# An antibody Fv against the endoribonuclease YoeB

A phenylalanine on a β-strand was the only aromatic residue in this site on YoeB, a bacterial endoribonuclease. Next to it lay a helical surface that mixed hydrophobic side chains with lysines and acidic residues. Nothing was measured at the bench, and every structure and outcome here came from a predictive model.

Target sequence: MGYKLKFSKYALKDAKRLEECGLDKKAKEILKILKENPYQNPPPYEKLKGNLRGKLSRRINIQHRIIYEVLDEEKIVKIYRMWTHYK

Starting Fv: VH: QVQLVQSGAEVKKPGSSVKVSCKASGGSFDIYLYSWVRQAPGQGLEWMGGIFPLFGYKNYAQKFQGRVTITADESTSTAYMELSSLRSEDTAVYYCARLNNHGDDFTMDVWGKGTTVTVSS VL: QSVLTQPPSVSAAPGQKVTISCSGSSSNIDSDEVSWYQQLPGTAPKLLIYDDSSRPSGIPDRFSGSKSGTSATLGITGLQTGDEADYYCGTLDLDEVGIFVFGGGTKLTVL

Co-folded model of the target and the binder:
């Protein structure tokens, strides 16, 4: 019962950055929610639009988000990014 | 400076299981992905699966799904690979390797020395 | 399923140049960076080339990598007897998140 997480190459890279700036613990808390119920509310999530339609977003802090897709039939949450400031 | 120290050689009977350890030293453990790669005598490298301890992410190659279990213990900086229902064709050297990002690439930049597992009837 | 194809063996004399090919598909080599690994006899593999063409510290510049489309190439110039080893290409497979694939390996003989 629950979901298996799969990480994109870019999400794995983002995870290392999060650890370096001390945000890994917050990211872990969100990922635990995604494993249990990716639709859990609260805490809130956003449905993304445009070219990211079909993906969901949860805030790590004011700057960074976890962007993911839920493959309900497979019971997989695909983590695309965990970092939203790339400059 | 990072080293991966693997457990010693094993001799096993068909149908049994083996669990190989891989202790990381000289740096952080949980922020890297650790892979298990085997090599049968005279054969090439074969990726078996990996674990990312920080987030508990793991994935296995299709060939080994159902027989392999990969785990990590952050408190001892040690990754484990357990292979069950052993057969003679599982006789191989089992390597652990650290995946790290170099630039935009993920590569196996640090390797253990390998653990020889011999399965004989 | 993605398969990386390498020639089983290559050979050349000391001082010569050799190339080792790695052929893949649009789901791996074309879409992801290639790394190369050297395995000297009786030892664990070591990273030789990353990010298609970059060398880690300690790897001499006579080792080079390149990629075009679904094919990658390892080049070795000024061959030495100590280069006699097995060489593997590797990459992430874009069809499977977190899956790594190796080529079948190429045995280099220096005659």

Numbering is sequential along each chain and follows no antibody scheme. Binder residues are marked VH or VL, and unmarked residues belong to YoeB. Each trial was built on the incumbent, the best design up to that point, and compared with it.

In the starting model, CDR-H2 laid VH Phe52, VH Leu54, VH Phe55 and VH Tyr57 across the region around Phe7, Leu12 and Ala15. CDR-H3 met Lys9, Lys13 and Lys16, while CDR-L1 paired its acidic residues with Lys9.

## Trial 1: VH p.Asn101Ile

With VH p.Asn101Ile in place, the binder was predicted to roughly match the incumbent. The asparagine, in CDR-H3, had rested against Lys13 and hydrogen-bonded to Lys16. Isoleucine touched both lysines but could not make that bond. The hydrogen bond from VH Asn100 to Lys16 and the salt bridge from VH Asp104 to Lys13 also disappeared. Nonpolar contact with the lysine stems may have offset these losses. The starting design remained the incumbent.

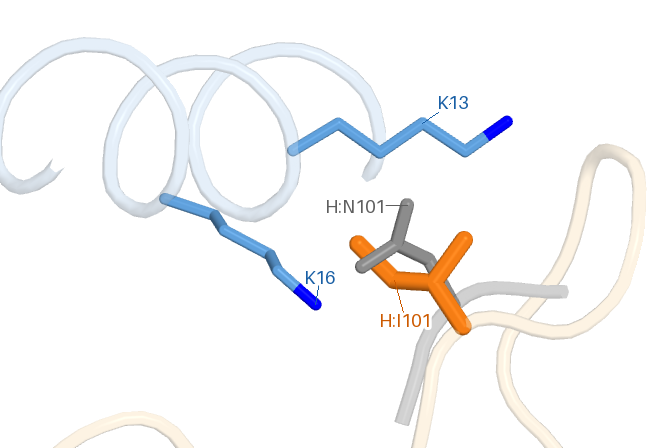
VH p.Asn101Ile is shown with Lys13 and Lys16, with the old side chain in gray, the new one in orange and target residues in blue. Here and below, any dashes link polar atoms that lie close in one sampled model; some don't hold up in repeat predictions, and the text doesn't count them.

## Trial 2: VL p.Asp32Glu

Against the target, the VL p.Asp32Glu variant performed worse than the incumbent in the prediction. The CDR-L1 aspartate had formed a salt bridge with Lys9. Glutamate keeps the charge and adds a methylene group, so reach may have mattered here, but the variant could not be placed reliably enough to tell. It was discarded.

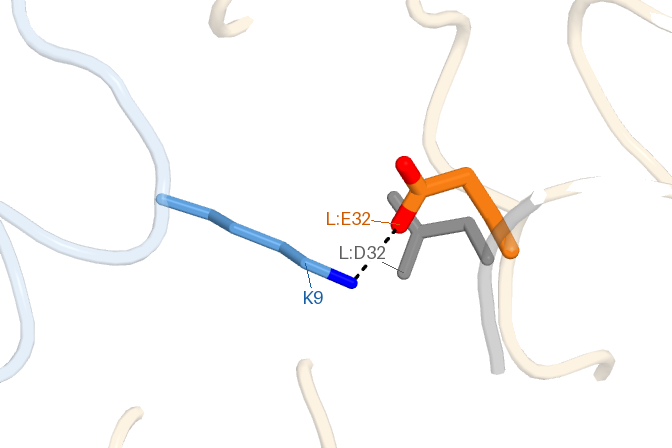
VL p.Asp32Glu is shown with Lys9.

## Trial 3: VH p.Leu33Gly/p.Tyr57Asn/p.Asn59His

The model suggested that VH p.Leu33Gly/p.Tyr57Asn/p.Asn59His weakened binding greatly. VH Tyr57 had covered the strand residues Leu5, Lys6 and Phe7. VH Leu33, in CDR-H1, had only grazed Leu12, and VH Asn59 had brushed Lys4 and Lys6. The variant had no dependable binding orientation. Losing the aromatic ring was a plausible cause, although the mutations came together and none could be blamed alone. None was kept.

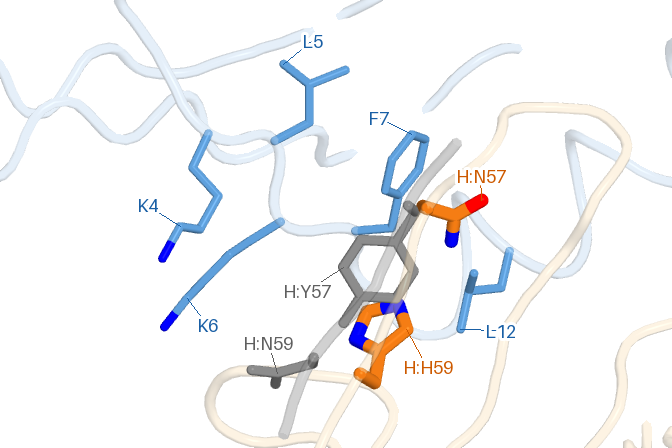
VH p.Tyr57Asn/p.Asn59His is shown with Lys4, Leu5, Lys6, Phe7 and Leu12.

## Trial 4: VH p.Tyr57Pro

With VH p.Tyr57Pro in place, the binder was predicted to fall far short of the incumbent. Proline removed the ring that had lain along Leu5, Lys6 and Phe7, and the resulting complex was too uncertain to interpret. As with asparagine in the previous trial, the strand probably lost a broad, flat partner. Proline may also have distorted CDR-H2 by restricting its backbone. The tyrosine stayed.

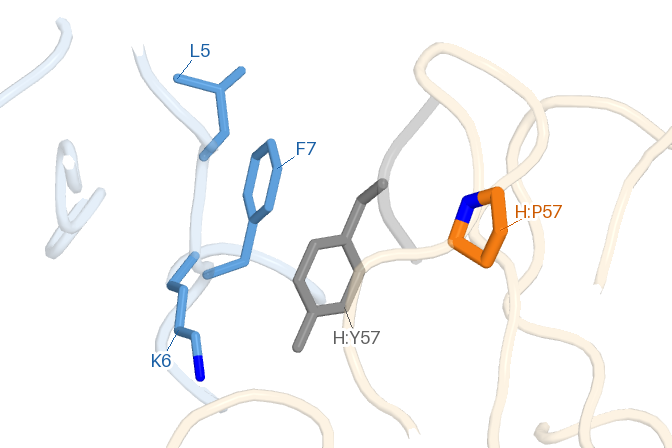
VH p.Tyr57Pro, laid onto the earlier design's pose, is shown with Leu5, Lys6 and Phe7.

## Trial 5: VH p.Phe52Val

The VH p.Phe52Val variant was computed to perform worse against the target than the incumbent. The phenylalanine had sat against Leu12 and Ala15 on the helix. Valine is also hydrophobic, but it is short and branched and probably could not fill the same space. The model did not settle on a trustworthy pose, and the mutation was dropped.

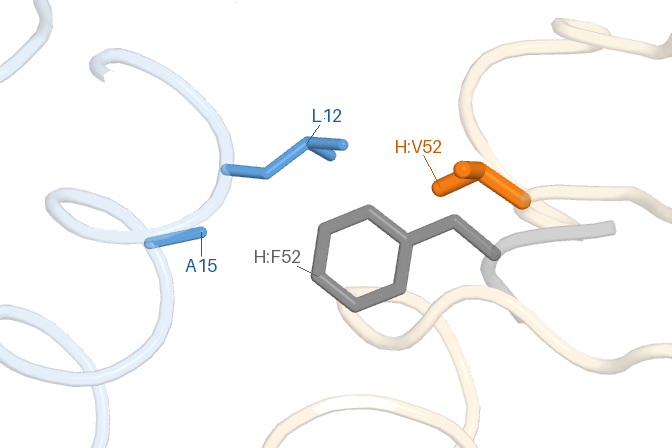
VH p.Phe52Val is shown with Leu12 and Ala15.

## Trial 6: VH p.Leu54Arg

VH p.Leu54Arg was expected to weaken binding by a wide margin. The leucine had leaned on Asp24 while its backbone hydrogen-bonded to Lys28. Arginine might seem a good partner for an aspartate, yet no reliable complex emerged. The position may have needed a medium-sized nonpolar side chain, and a positive charge would also have been close to Lys28. Leucine was retained.

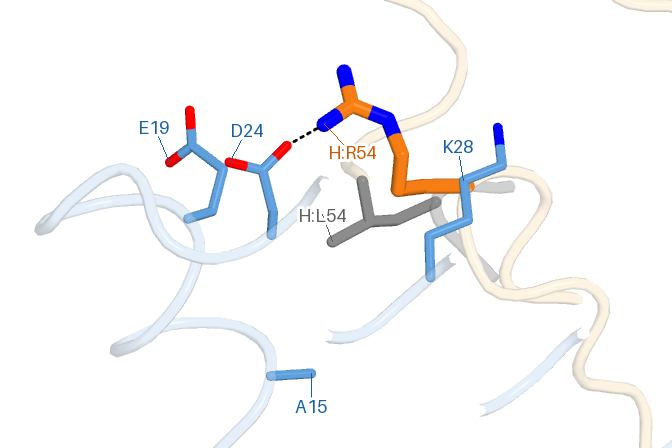
VH p.Leu54Arg is shown with Ala15, Glu19, Asp24 and Lys28.

## Trial 7: VH p.Asp30Lys

With VH p.Asp30Lys in place, the binder was predicted to outbind the incumbent. The CDR-H1 aspartate had made no lasting contact with YoeB. Lysine reached Glu19, lay against it and formed a salt bridge, while VH Leu54 gained contacts with Ala15 and Glu19. Reversing the charge probably turned a mild repulsion from this acidic patch into an attraction. This variant became the incumbent.

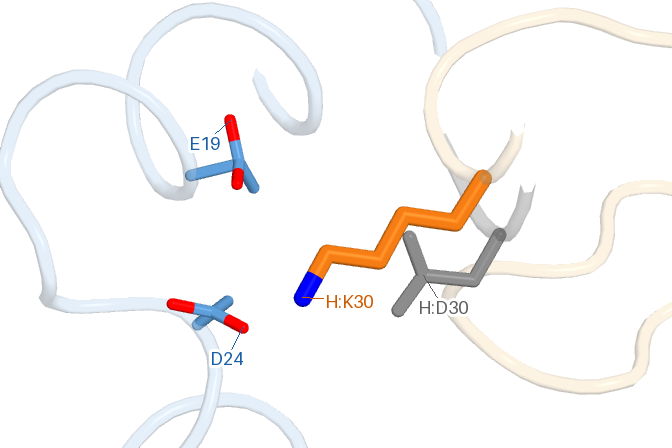
VH p.Asp30Lys is shown with Glu19 and Asp24.

## Trial 8: VH p.Phe55Trp

Against the target, the VH p.Phe55Trp variant was modelled as performing worse than the incumbent. The phenylalanine had occupied a pocket lined by Phe7, Ala15, Ala27, Lys28, Leu31 and Met82. Tryptophan kept those partners and added Leu18 and Asp24, but the Fv shifted. VH Phe52 and VH Leu54 lost Ala15, and VH Lys30 no longer lay against Glu19. VH Tyr57 gained Leu12 and VL Val97 gained Lys6. The larger ring seemed to fit only at its neighbors' expense, and it was not kept.

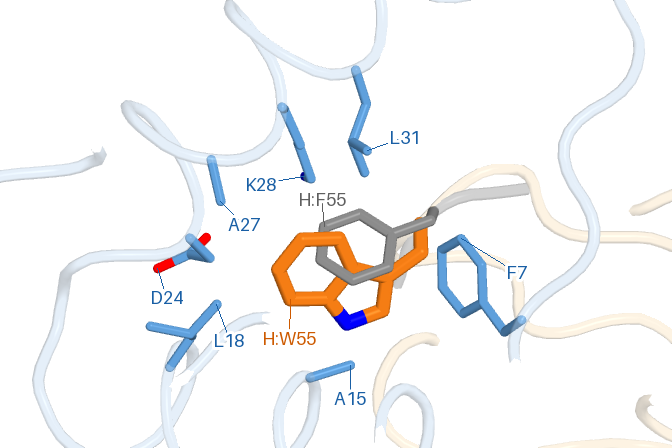
VH p.Phe55Trp is shown with Phe7, Ala15, Leu18, Asp24, Ala27, Lys28 and Leu31.

## Trial 9: VH p.Tyr32Asn

The prediction was that VH p.Tyr32Asn strengthened binding. The CDR-H1 tyrosine had rested on Lys16, whereas asparagine made no consistent contact with the target. Elsewhere, VH Tyr57 picked up Leu12, VH Leu54 lost Ala15, and the salt bridge between VH Asp104 and Lys13 broke. These contacts did not explain the gain. The mutation joined VH p.Asp30Lys in the incumbent.

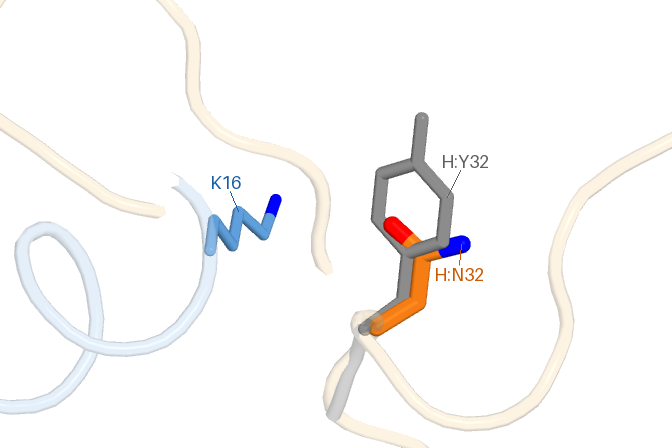
VH p.Tyr32Asn is shown with Lys16.

## Trial 10: VH p.Phe52Tyr

With VH p.Phe52Tyr in place, the binder was predicted to underperform the incumbent badly. Tyrosine touched Leu12 and Ala15 just as phenylalanine had, but VH Tyr57 lost its contact with Leu12. A hydroxyl is costly to bury without a hydrogen-bond partner, which may account for the decline. Together with the valine result, this suggested a need for a ring that was entirely nonpolar. The incumbent stood.

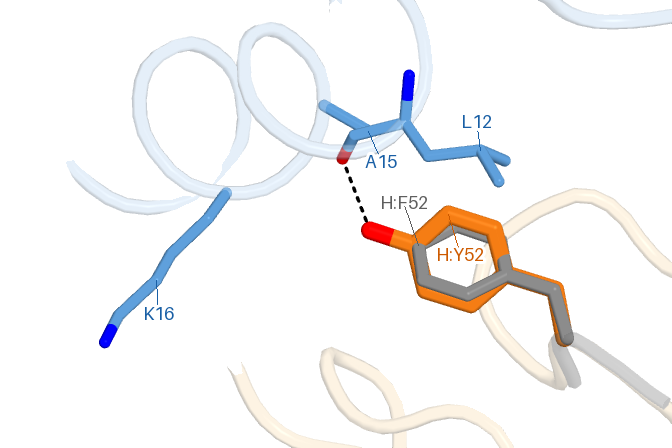
VH p.Phe52Tyr is shown with Leu12, Ala15 and Lys16.

## Trial 11: VH p.His102Ser

The VH p.His102Ser variant performed better against the target than the incumbent, according to the model. Histidine had no stable contact, and serine only skimmed Lys13 and Lys16, so the larger changes lay around it. VH Asn101 gained a hydrogen bond to the backbone of Leu12 and another from its own backbone to Lys16, and VH Asp105 formed a salt bridge with Lys9.

In exchange, the backbone of VH Asp104 released Lys13, and Lys9 lost both its salt bridge with VL Asp32 and its contact with VL Leu92. The smaller side chain may have let CDR-H3 settle more favorably along the helix. The mutation was carried forward.

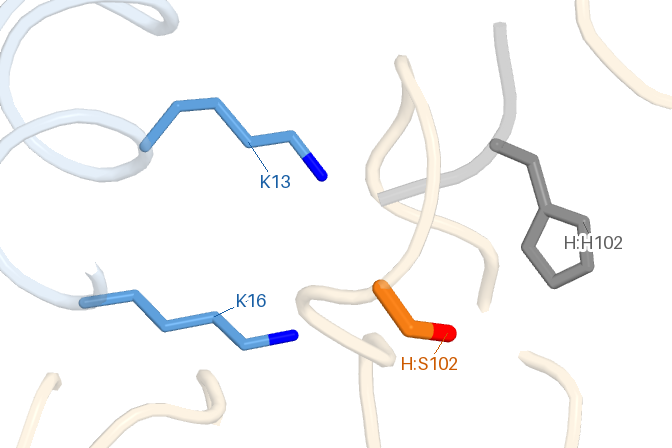
VH p.His102Ser is shown with Lys13 and Lys16, with the old binder laid onto the new pose.

## Trial 12: VH p.Phe52Tyr

Tried on the updated incumbent, VH p.Phe52Tyr was predicted to weaken binding. The ring again kept Leu12 and Ala15, and this time it was VH Leu33 that lost contact with Leu12. In both backgrounds, then, the added hydroxyl appeared to disturb the hydrophobic cluster around that leucine. Phenylalanine stayed.

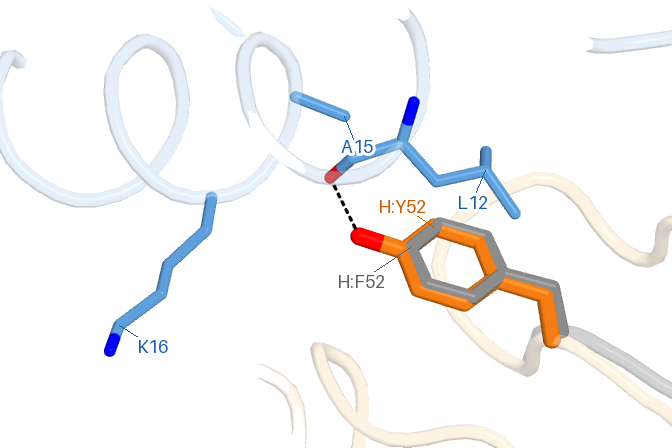
VH p.Phe52Tyr is shown in the updated background with Leu12, Ala15 and Lys16.

## Trial 13: VH p.Phe55Tyr

With VH p.Phe55Tyr in place, the modelled binder underperformed the incumbent. Tyrosine kept Phe7, Ala15, Lys28, Leu31 and Met82 and also reached Ala27. New hydrogen bonds linked VH Asn59 to Lys4, the VH Asn101 backbone to Lys13, and the VH Ser102 backbone to Lys16. However, VH Leu33 and VH Tyr57 came away from Leu12, and the VH Leu54 side chain left Lys28. As with tryptophan, a larger and more polar ring seemed to unsettle the surrounding packing. The variant was set aside.

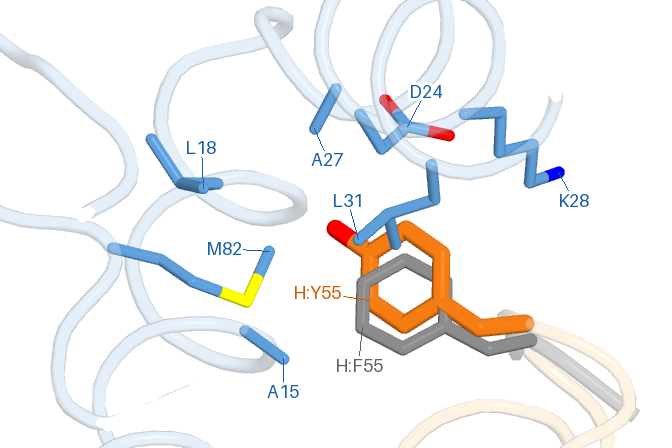
VH p.Phe55Tyr is shown with Ala15, Leu18, Asp24, Ala27, Lys28, Leu31 and Met82.

## Trial 14: VH p.Leu54Ala

Against the target, the VH p.Leu54Ala variant was computed to perform far worse than the incumbent. Leucine had touched Glu19, Asp24 and Lys28, and alanine kept only Glu19 and the backbone hydrogen bond to Lys28. VH Phe55 traded Phe7 and Met82 for Asp24 and Ala27, and VH Leu33 lost Leu12, although the VH Asn101 backbone gained a bond to Lys13. Leucine probably helped hold the adjacent ring in its pocket, a role that neither alanine nor arginine seemed able to fill. It was retained.

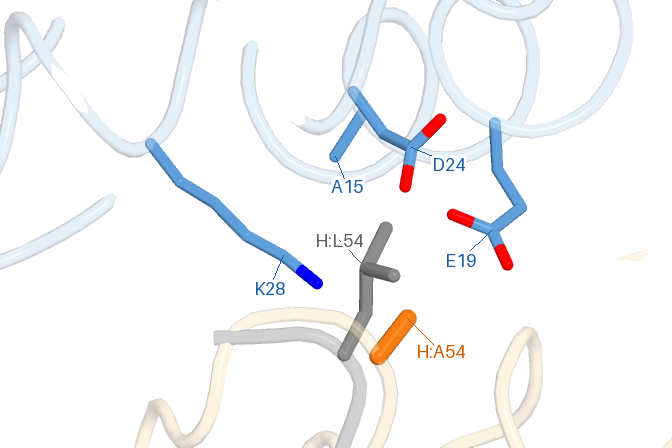
VH p.Leu54Ala is shown with Ala15, Glu19, Asp24 and Lys28.

## Trial 15: VH p.Gly56Asp/p.Asp104Asn and VL p.Ser31Asp

Together, VH p.Gly56Asp/p.Asp104Asn and VL p.Ser31Asp were expected to strengthen binding. VH position 56 and VL position 31 had no persistent target contact before or after. The backbone of VH Asp104 had hydrogen-bonded to Lys9, whereas the asparagine only brushed Lys9 and Lys13. VH Asn101 came to rest on Lys13, and VL Asp32 regained its salt bridge with Lys9. Backbone-to-backbone bonds from VL Leu94 to Lys9 and from VL Val97 to Phe7 were lost.

The extra net negative charge may have suited the lysine-rich surface, but no single mutation could be credited. All three were kept.

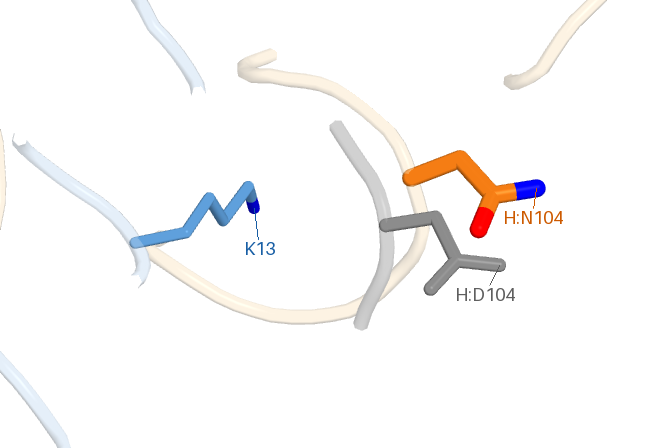
VH p.Asp104Asn is shown with Lys13.

## The resulting design

The best design overall came from trial 15 and carried VH p.Asp30Lys/p.Tyr32Asn/p.Gly56Asp/p.His102Ser/p.Asp104Asn with VL p.Ser31Asp. It was predicted to bind far better than the starting Fv, and its interface was modelled with confidence.

Final Fv: VH: QVQLVQSGAEVKKPGSSVKVSCKASGGSFKINLYSWVRQAPGQGLEWMGGIFPLFDYKNYAQKFQGRVTITADESTSTAYMELSSLRSEDTAVYYCARLNNSGNDFTMDVWGKGTTVTVSS VL: QSVLTQPPSVSAAPGQKVTISCSGSSSNIDDDEVSWYQQLPGTAPKLLIYDDSSRPSGIPDRFSGSKSGTSATLGITGLQTGDEADYYCGTLDLDEVGIFVFGGGTKLTVL

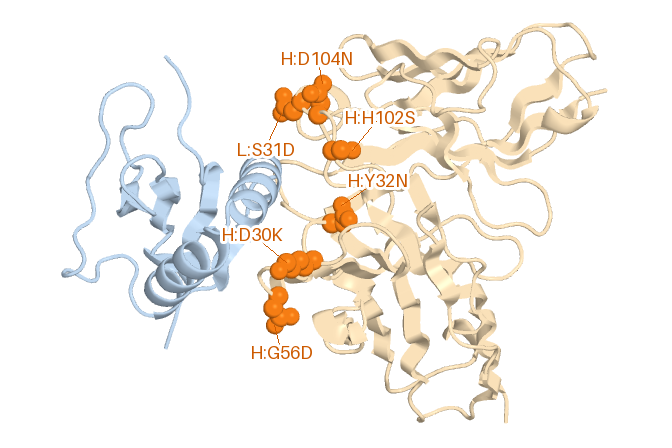
The whole final complex is shown with YoeB in pale blue, the Fv in pale orange and the side chains that differ from the start as orange spheres.

## What YoeB wanted from a binder

The predictions favored an intact hydrophobic core in CDR-H2. That meant phenylalanine at VH 55 in the pocket of Phe7, Ala15, Leu31 and Met82, and phenylalanine at VH 52 over Leu12 and Ala15. It also meant leucine at VH 54 against Asp24 and Lys28, and tyrosine at VH 57 along the strand. VH Leu33 and VH Phe106 added further cover for Leu12.

Around this core, the predictions favored matching the local charge, with lysine at VH 30 facing Glu19 and aspartates at VH 105 and VL 32 facing Lys9. Smaller polar residues were preferred to rings at VH 32 and VH 102. VH Asn101 hydrogen-bonded along the helix in the final model, although isoleucine had done about as well in the starting background.

The changes to avoid were shrinking or hydroxylating VH Phe52, enlarging VH Phe55, truncating or charging VH Leu54, putting proline at VH 57, and lengthening VL Asp32. Extra contacts at a mutated residue did not ensure a better predicted binder, and the improvements all came from the edges of a core that stayed unchanged.